The target is a bacterial ubiquitin-like domain-containing protein.

Target sequence: MSDNVIKVRLKEPTGGTNRTVKISGGVPSSKLAPFLARQLKMNMTDEQGQPRSFKISVPDRRSGGRKHYILQPNESLGDAGVEEGDEIRLVMEHIPA

Starting nanobody, numbered sequentially along the chain: QVQLVESGGGLVQAGGSLRLSCAASESLDNFYLMGWFRQAPGPEREFVATINLLLDKTYYRNSVKGRFTISRDNAKNTVYLQMNNMKPEDTAVYYCAALSGFGNPVSIDFDYWGQGTQVTVSS

Nothing here is measured: all structures and effects on binding are a model's predictions.

## Mutant 1

Asp29Phe (CDR1), Leu55Phe (CDR2) and Gly103Asp (CDR3) make the modelled interface deteriorate sharply. In the starting design, the first template, Asp29 contacts target Arg38, Leu55 rests against target Val27, and Gly103 has no regular partner. The mutant cannot be placed reliably, so lost charge pairing and added bulk are only possible causes.

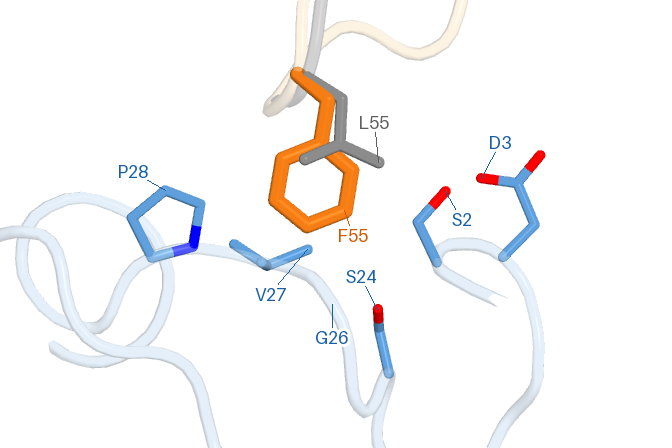
Leu55Phe overlaid on the template's pose near target Val27 and Pro28, with the old side chain gray, the new one orange and target residues blue. Here and below, any dashes link polar atoms that lie close in one sampled model; the discussion ignores those that don't recur across predictions.

## Mutant 2

With Leu54Glu and Tyr59His in CDR2 and Pro105Tyr in CDR3, predicted affinity falls steeply. Leu54 covers target Val27 and Phe35, while Tyr59 hydrogen-bonds to target Asp3, which Pro105 grazes. No dependable pose emerges, but a carboxylate plausibly suits that hydrophobic patch poorly.

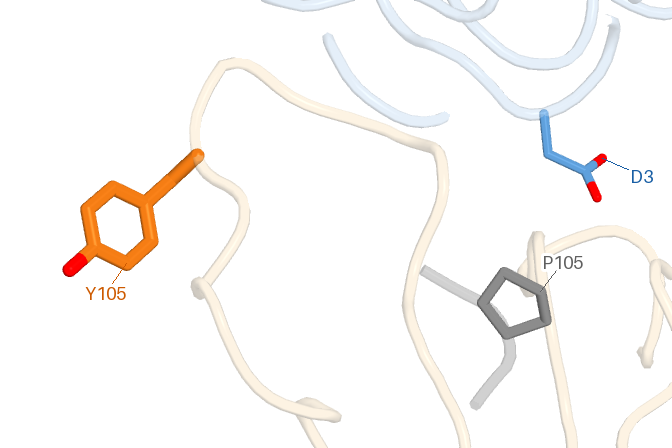
Pro105Tyr overlaid on the template's pose near target Asp3.

## Mutant 3

Asn30Asp and Phe31Leu in CDR1, with Phe102Tyr in CDR3, come out far behind in the prediction. The template's Asn30 backbone bonds to target Gln39, Phe31 brushes target Phe35, and Phe102 lies against target Ile23, Ser24, Leu32 and Phe35. The mutant's placement is uncertain; a hydroxyl may be costly in such nonpolar surroundings.

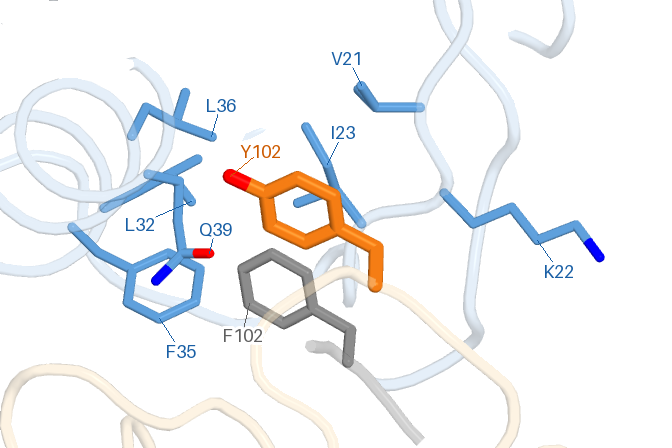
Phe102Tyr with target Ile23, Leu32 and Phe35.

## Mutant 4

Tyr32Trp (CDR1), Leu54Tyr and Leu55Phe underperform badly in silico. Tyr32 only skims the target, but both leucines meet target Val27. Larger rings may crowd this area, although no reliable pose is available to show it.

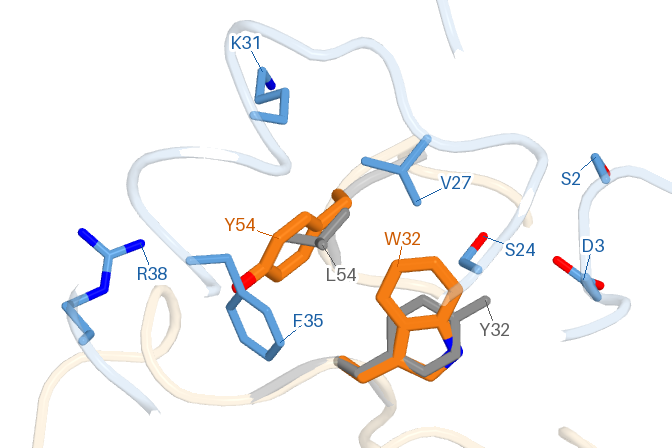
Leu54Tyr and Tyr32Trp overlaid on the template's pose near target Val27 and Phe35.

## Mutant 5

With Leu55Ile and Ile108Asp (CDR3), the modelled interface improves greatly. Ile108 has no regular partner, whereas Asp108 forms a salt bridge with Lys7 on a target strand. Ile55 touches the target's Gly26–Pro28 loop only lightly, where leucine presses against Val27.

The pose shifts. Binder Tyr32 now contacts target Lys22 and Ile23 and bonds to the Lys22 backbone. Binder Phe102 leaves target Ile23, Ser24 and Leu32 for a largely hydrophobic site between strands and helix, including Leu10, Val21, Leu36 and Leu40. The new charge pair may favor this arrangement, but neither change is tested alone. This mutant becomes the template.

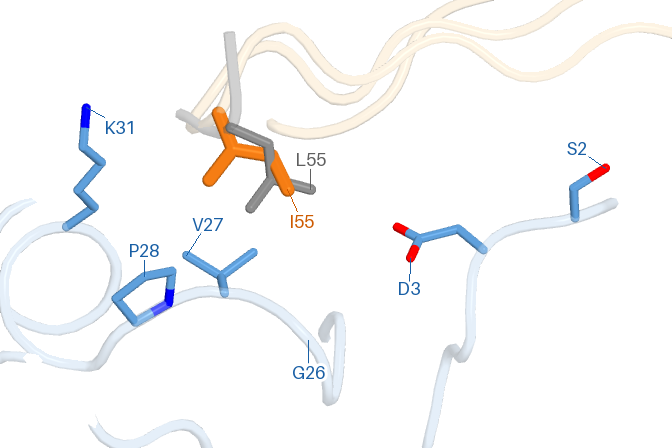
Leu55Ile with target Gly26, Val27 and Pro28.

## Mutant 6

The predicted effect of Phe102Tyr, Asn104Pro and Phe110His, all in CDR3, is strongly negative. In the template, Phe102 occupies its hydrophobic site, the Asn104 backbone bonds to target Lys22, and Phe110 has no lasting contact. The mutant finds no convincing pose, perhaps because of the added hydroxyl or an altered loop shape.

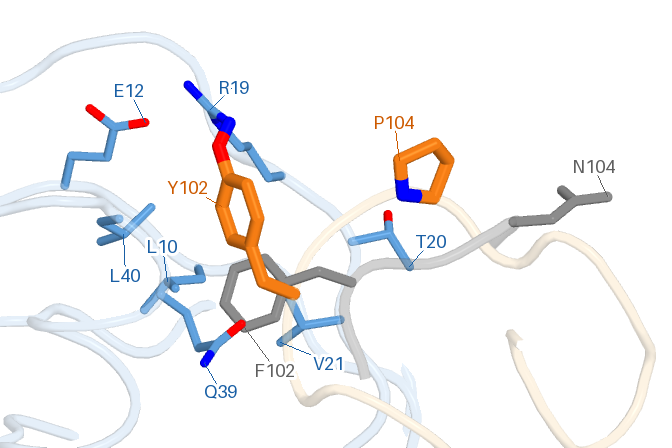
Phe102Tyr and Asn104Pro with target Leu10, Arg19, Val21 and Leu40.

## Mutant 7

Predicted affinity falls far with Leu54Tyr and the CDR3 changes Leu99Gln and Ser107Asn. Leu54 and Leu99 supply nonpolar contacts, to target Val27 and Phe35 and to target Val5 respectively, and the Ser107 backbone bonds to target Lys22. More polar replacements for the leucines may fit poorly, though the mutant's pose is unresolved.

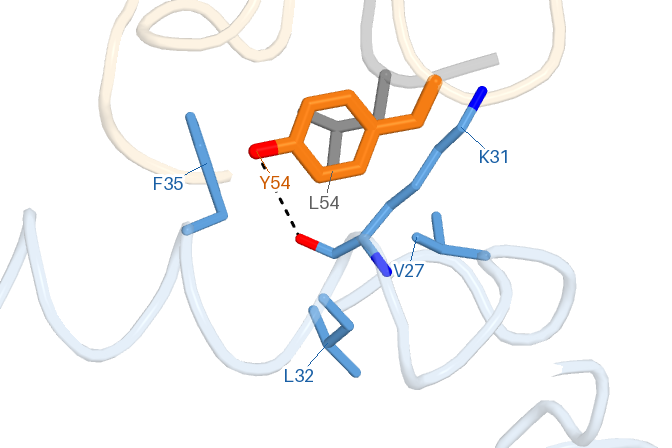
Leu54Tyr with target Val27 and Phe35.

## Mutant 8

Phe31Ile, Asn104Gln and Phe110His underperform by a wide margin in silico. Ile31 still brushes target Phe35, and His110 grazes target Lys22. Gln104, however, loses the backbone bond to Lys22, and binder Pro105 and Val106 lose theirs to target Lys7. CDR3 appears to loosen from the target's strands.

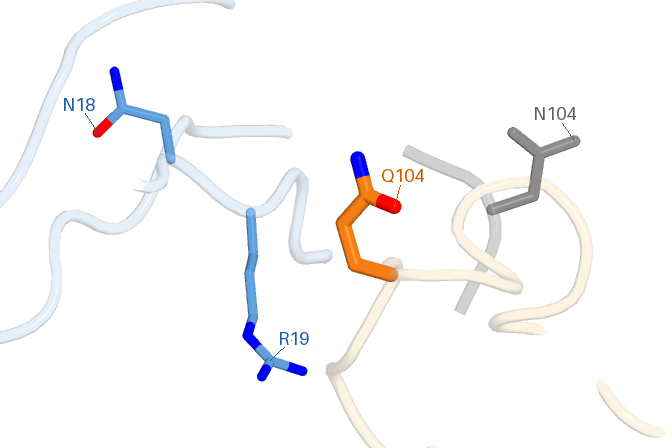
Asn104Gln near target Asn18 and Arg19, with the template overlaid on the mutant's pose.

## Mutant 9

Under Tyr32Arg, Phe102Ile and Asp109Lys (CDR3), the modelled interface deteriorates severely. Tyr32 and the Asp109 backbone both bond to target Lys22 in the template. No trustworthy pose results; positive charges near that lysine could be repelled, and isoleucine may underfill the site of Phe102.

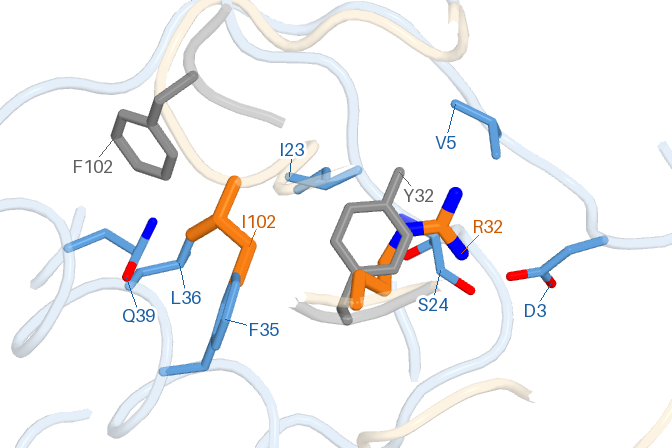
Phe102Ile and Tyr32Arg overlaid on the template's pose near target Ile23, Phe35 and Leu36.

## Mutant 10

Asp29Glu, Asn52Asp (CDR2) and Asp108Leu come out far behind in the prediction. Glu29 turns a light contact with target Arg38 into a salt bridge, but Leu108 gives up the one to target Lys7. Asp52 puts a like charge beside target Asp3, replacing a hydrogen bond. The pose shifts and binder Tyr32 loses target Lys22 and Ile23, suggesting that these electrostatic losses outweigh the gain.

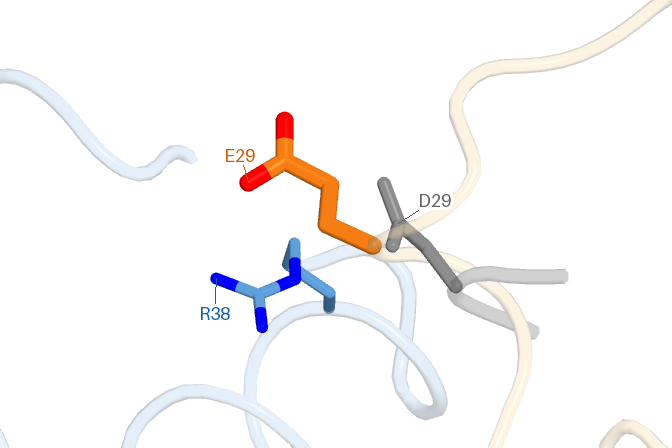
Asp29Glu with target Arg38.

## Mutant 11

The CDR1 changes Asp29Glu, Asn30Tyr and Leu33Pro have a large negative predicted effect. Glu29 and Tyr30 both lean against target Arg38, and the backbone bond from position 30 to target Gln39 survives. Pro33 loses leucine's contact with target Asp3 and may distort the loop, but the contacts do not clearly explain so large a loss.

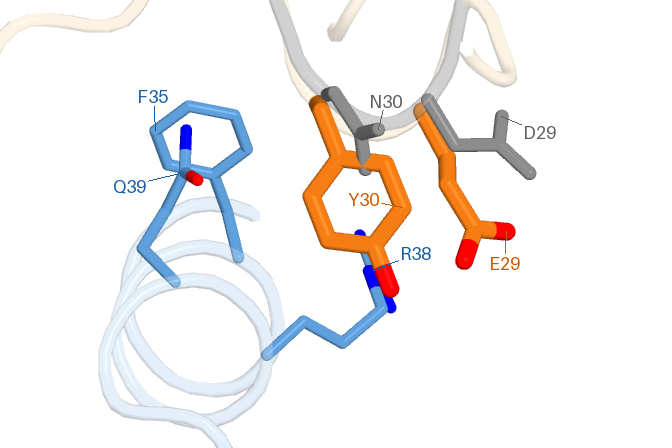
Asn30Tyr and Asp29Glu with target Phe35, Arg38 and Gln39.

## Mutant 12

With Leu54Trp and Asp111Gln (CDR3), predicted affinity falls sharply. Neutral glutamine cannot keep the salt bridge from Asp111 to target Lys22, and tryptophan may fit target Val27 and Phe35 less well than leucine. Without a credible pose, either remains a candidate.

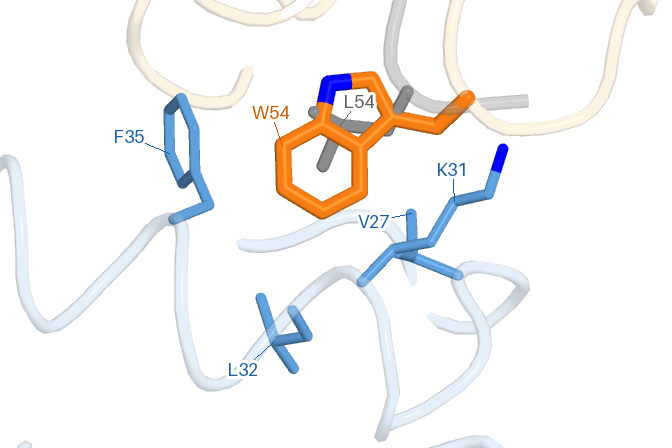
Leu54Trp with target Val27 and Phe35.

## Mutant 13

Tyr32Trp and Ser100Phe (CDR3) greatly underperform in silico. Phe100 makes firmer contact with target Gln39 than serine does. Trp32 keeps target Ser24 and Phe35 and reaches Val27, but loses Ile23 and the bond to the Lys22 backbone. Binder Ser107 also releases Lys22. Added bulk apparently does not compensate for these hydrogen bonds.

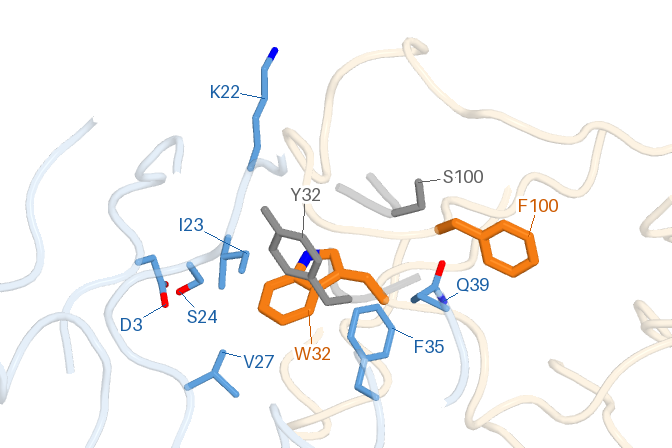
Tyr32Trp and Ser100Phe with target Lys22, Ser24, Phe35 and Gln39.

## Mutant 14

Tyr32Glu and Phe102Tyr leave the design far behind in the prediction. Glutamate removes the ring that spans target Lys22–Ser24 and Phe35, while tyrosine adds polarity in the hydrophobic site of Phe102. Both could matter, but the mutant has no well-defined placement.

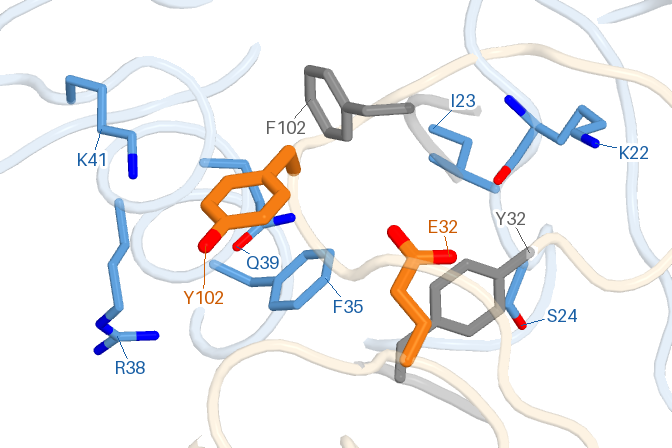
Tyr32Glu and Phe102Tyr overlaid on the template's pose near target Lys22, Phe35 and Gln39.

## Mutant 15

With Leu28Gly (CDR1), Asn30Trp and Val106Glu (CDR3), predicted affinity rises. Trp30 keeps the backbone bond to Gln39 on the target's helix and adds side-chain contact with it. Position 28 still has no regular partner, and Glu106 only grazes target Lys7, losing valine's backbone bond. Binder Tyr32 gains a bond to the target's Ser24 backbone. The broad tryptophan ring may contribute, though its effect is not isolated. All three changes enter the template.

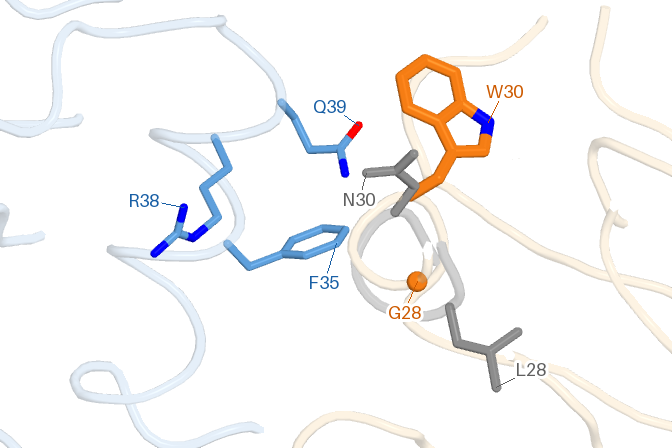
Asn30Trp and Leu28Gly with target Phe35, Arg38 and Gln39.

## Mutant 16

The reversions Gly28Leu, Trp30Asn and Ile55Leu make the modelled interface deteriorate markedly. Leu28 stays clear of the target, Asn30 keeps only its backbone bond to target Gln39, and Leu55 again presses against target Val27. The pose shifts, and binder Tyr32 loses its bonds to the target's Lys22 and Ser24 backbones. Binder Asp108 is still present, so it seems insufficient to hold the template's arrangement.

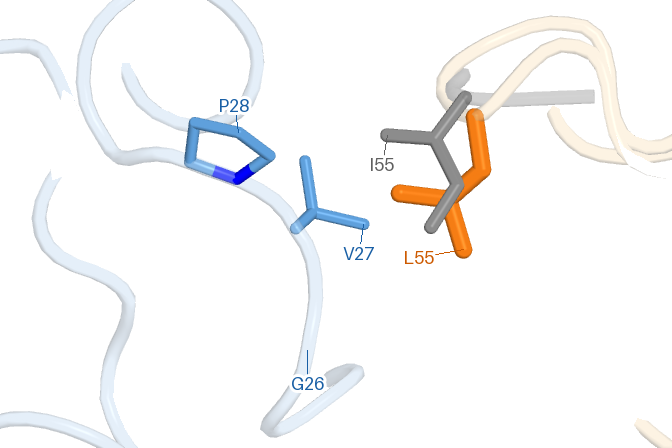
Ile55Leu with target Gly26, Val27 and Pro28.

## Mutant 17

Asp29Asn, Leu54Thr and Asn104Leu have a strongly negative predicted effect. In this template Asp29 forms a salt bridge with target Arg38, which asparagine cannot do. Threonine offers target Val27 and Phe35 less nonpolar surface, and Leu104 could disturb the backbone bond to target Lys22. No reliable pose distinguishes these explanations.

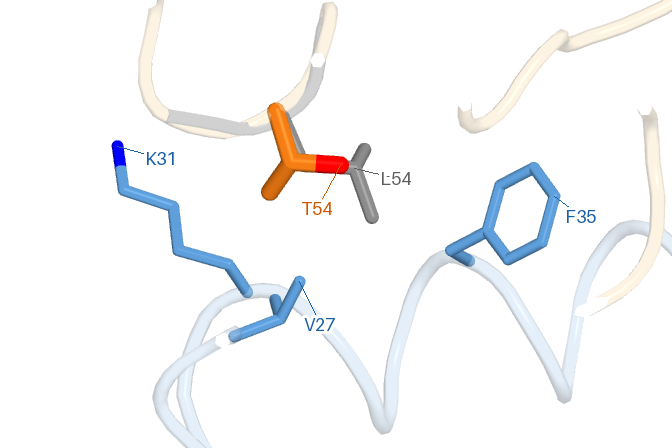
Leu54Thr overlaid on the template's pose near target Val27, Lys31 and Phe35.

## Mutant 18

Predicted affinity falls heavily with Asn104Trp and Asp111Trp. Both original residues engage target Lys22, Asn104 through its backbone and Asp111 through its charge. Bulky neutral rings probably disrupt this polar network, although the mutant cannot be positioned with any certainty.

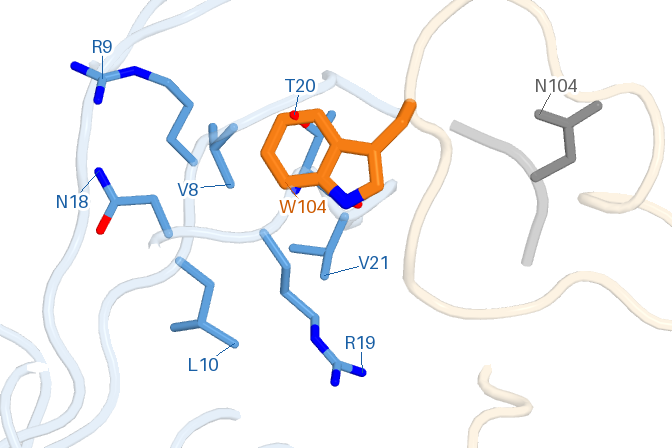
Asn104Trp overlaid on the template's pose near target Arg19, Thr20 and Val21.

## Mutant 19

Tyr59Arg, Phe102Thr and Pro105Leu come out far behind in the prediction. Arg59 trades contact with target Ser2 and Asp3 for a salt bridge to Asp3. Leu105 keeps target Lys7 and Thr20 and adds Lys22. Thr102, however, only brushes target Arg19, Val21 and Gln39 and loses Leu10, Leu36 and Leu40. The vacated hydrophobic site is the likeliest cause.

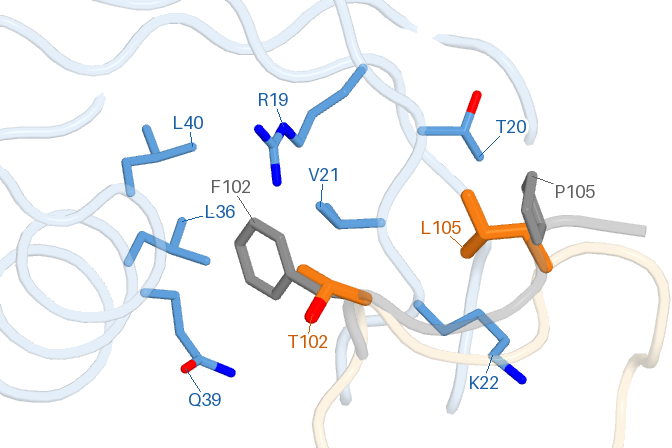
Phe102Thr and Pro105Leu with target Thr20, Val21, Lys22 and Leu36.

## Final design and target preferences

The best design is mutant 15, carrying Leu28Gly, Asn30Trp, Leu55Ile, Val106Glu and Ile108Asp. It far outperforms the start in silico, and its interface is modelled with confidence.

Final sequence: QVQLVESGGGLVQAGGSLRLSCAASESGDWFYLMGWFRQAPGPEREFVATINLLIDKTYYRNSVKGRFTISRDNAKNTVYLQMNNMKPEDTAVYYCAALSGFGNPESDDFDYWGQGTQVTVSS

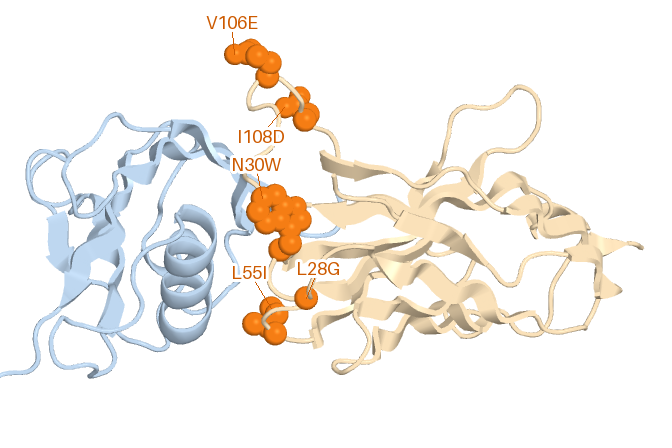
The final complex, with the target pale blue, the binder pale orange and side chains that differ from the start as orange spheres.

Every mutant combines changes, so preferences at single positions are inferences. The predictions favor a nonpolar core: binder Phe102 between the target's strands and helix, Leu54 against target Val27 and Phe35, and Leu99 against target Val5. Binder Tyr32 offers both a ring for target Ile23 and Phe35 and hydrogen bonds to the strand backbone. Trp30 beside target Gln39 and Ile55 near the target's Val27 loop accompany the favored pose.

Around this core, the predictions favor acidic binder residues facing basic target ones: Asp29 with Arg38, Asp108 with Lys7, and Asp111 with Lys22. They also favor a CDR3 shape that preserves backbone bonds to target Lys7 and Lys22, with Asn104 retained, and neutral Asn52 beside target Asp3.

The predictions argue against smaller or more polar side chains at binder position 102, replacement of Tyr32 or Leu54, loss of those acidic charges, and a carboxylate facing target Asp3. New peripheral salt bridges do not rescue mutants that give up central contacts.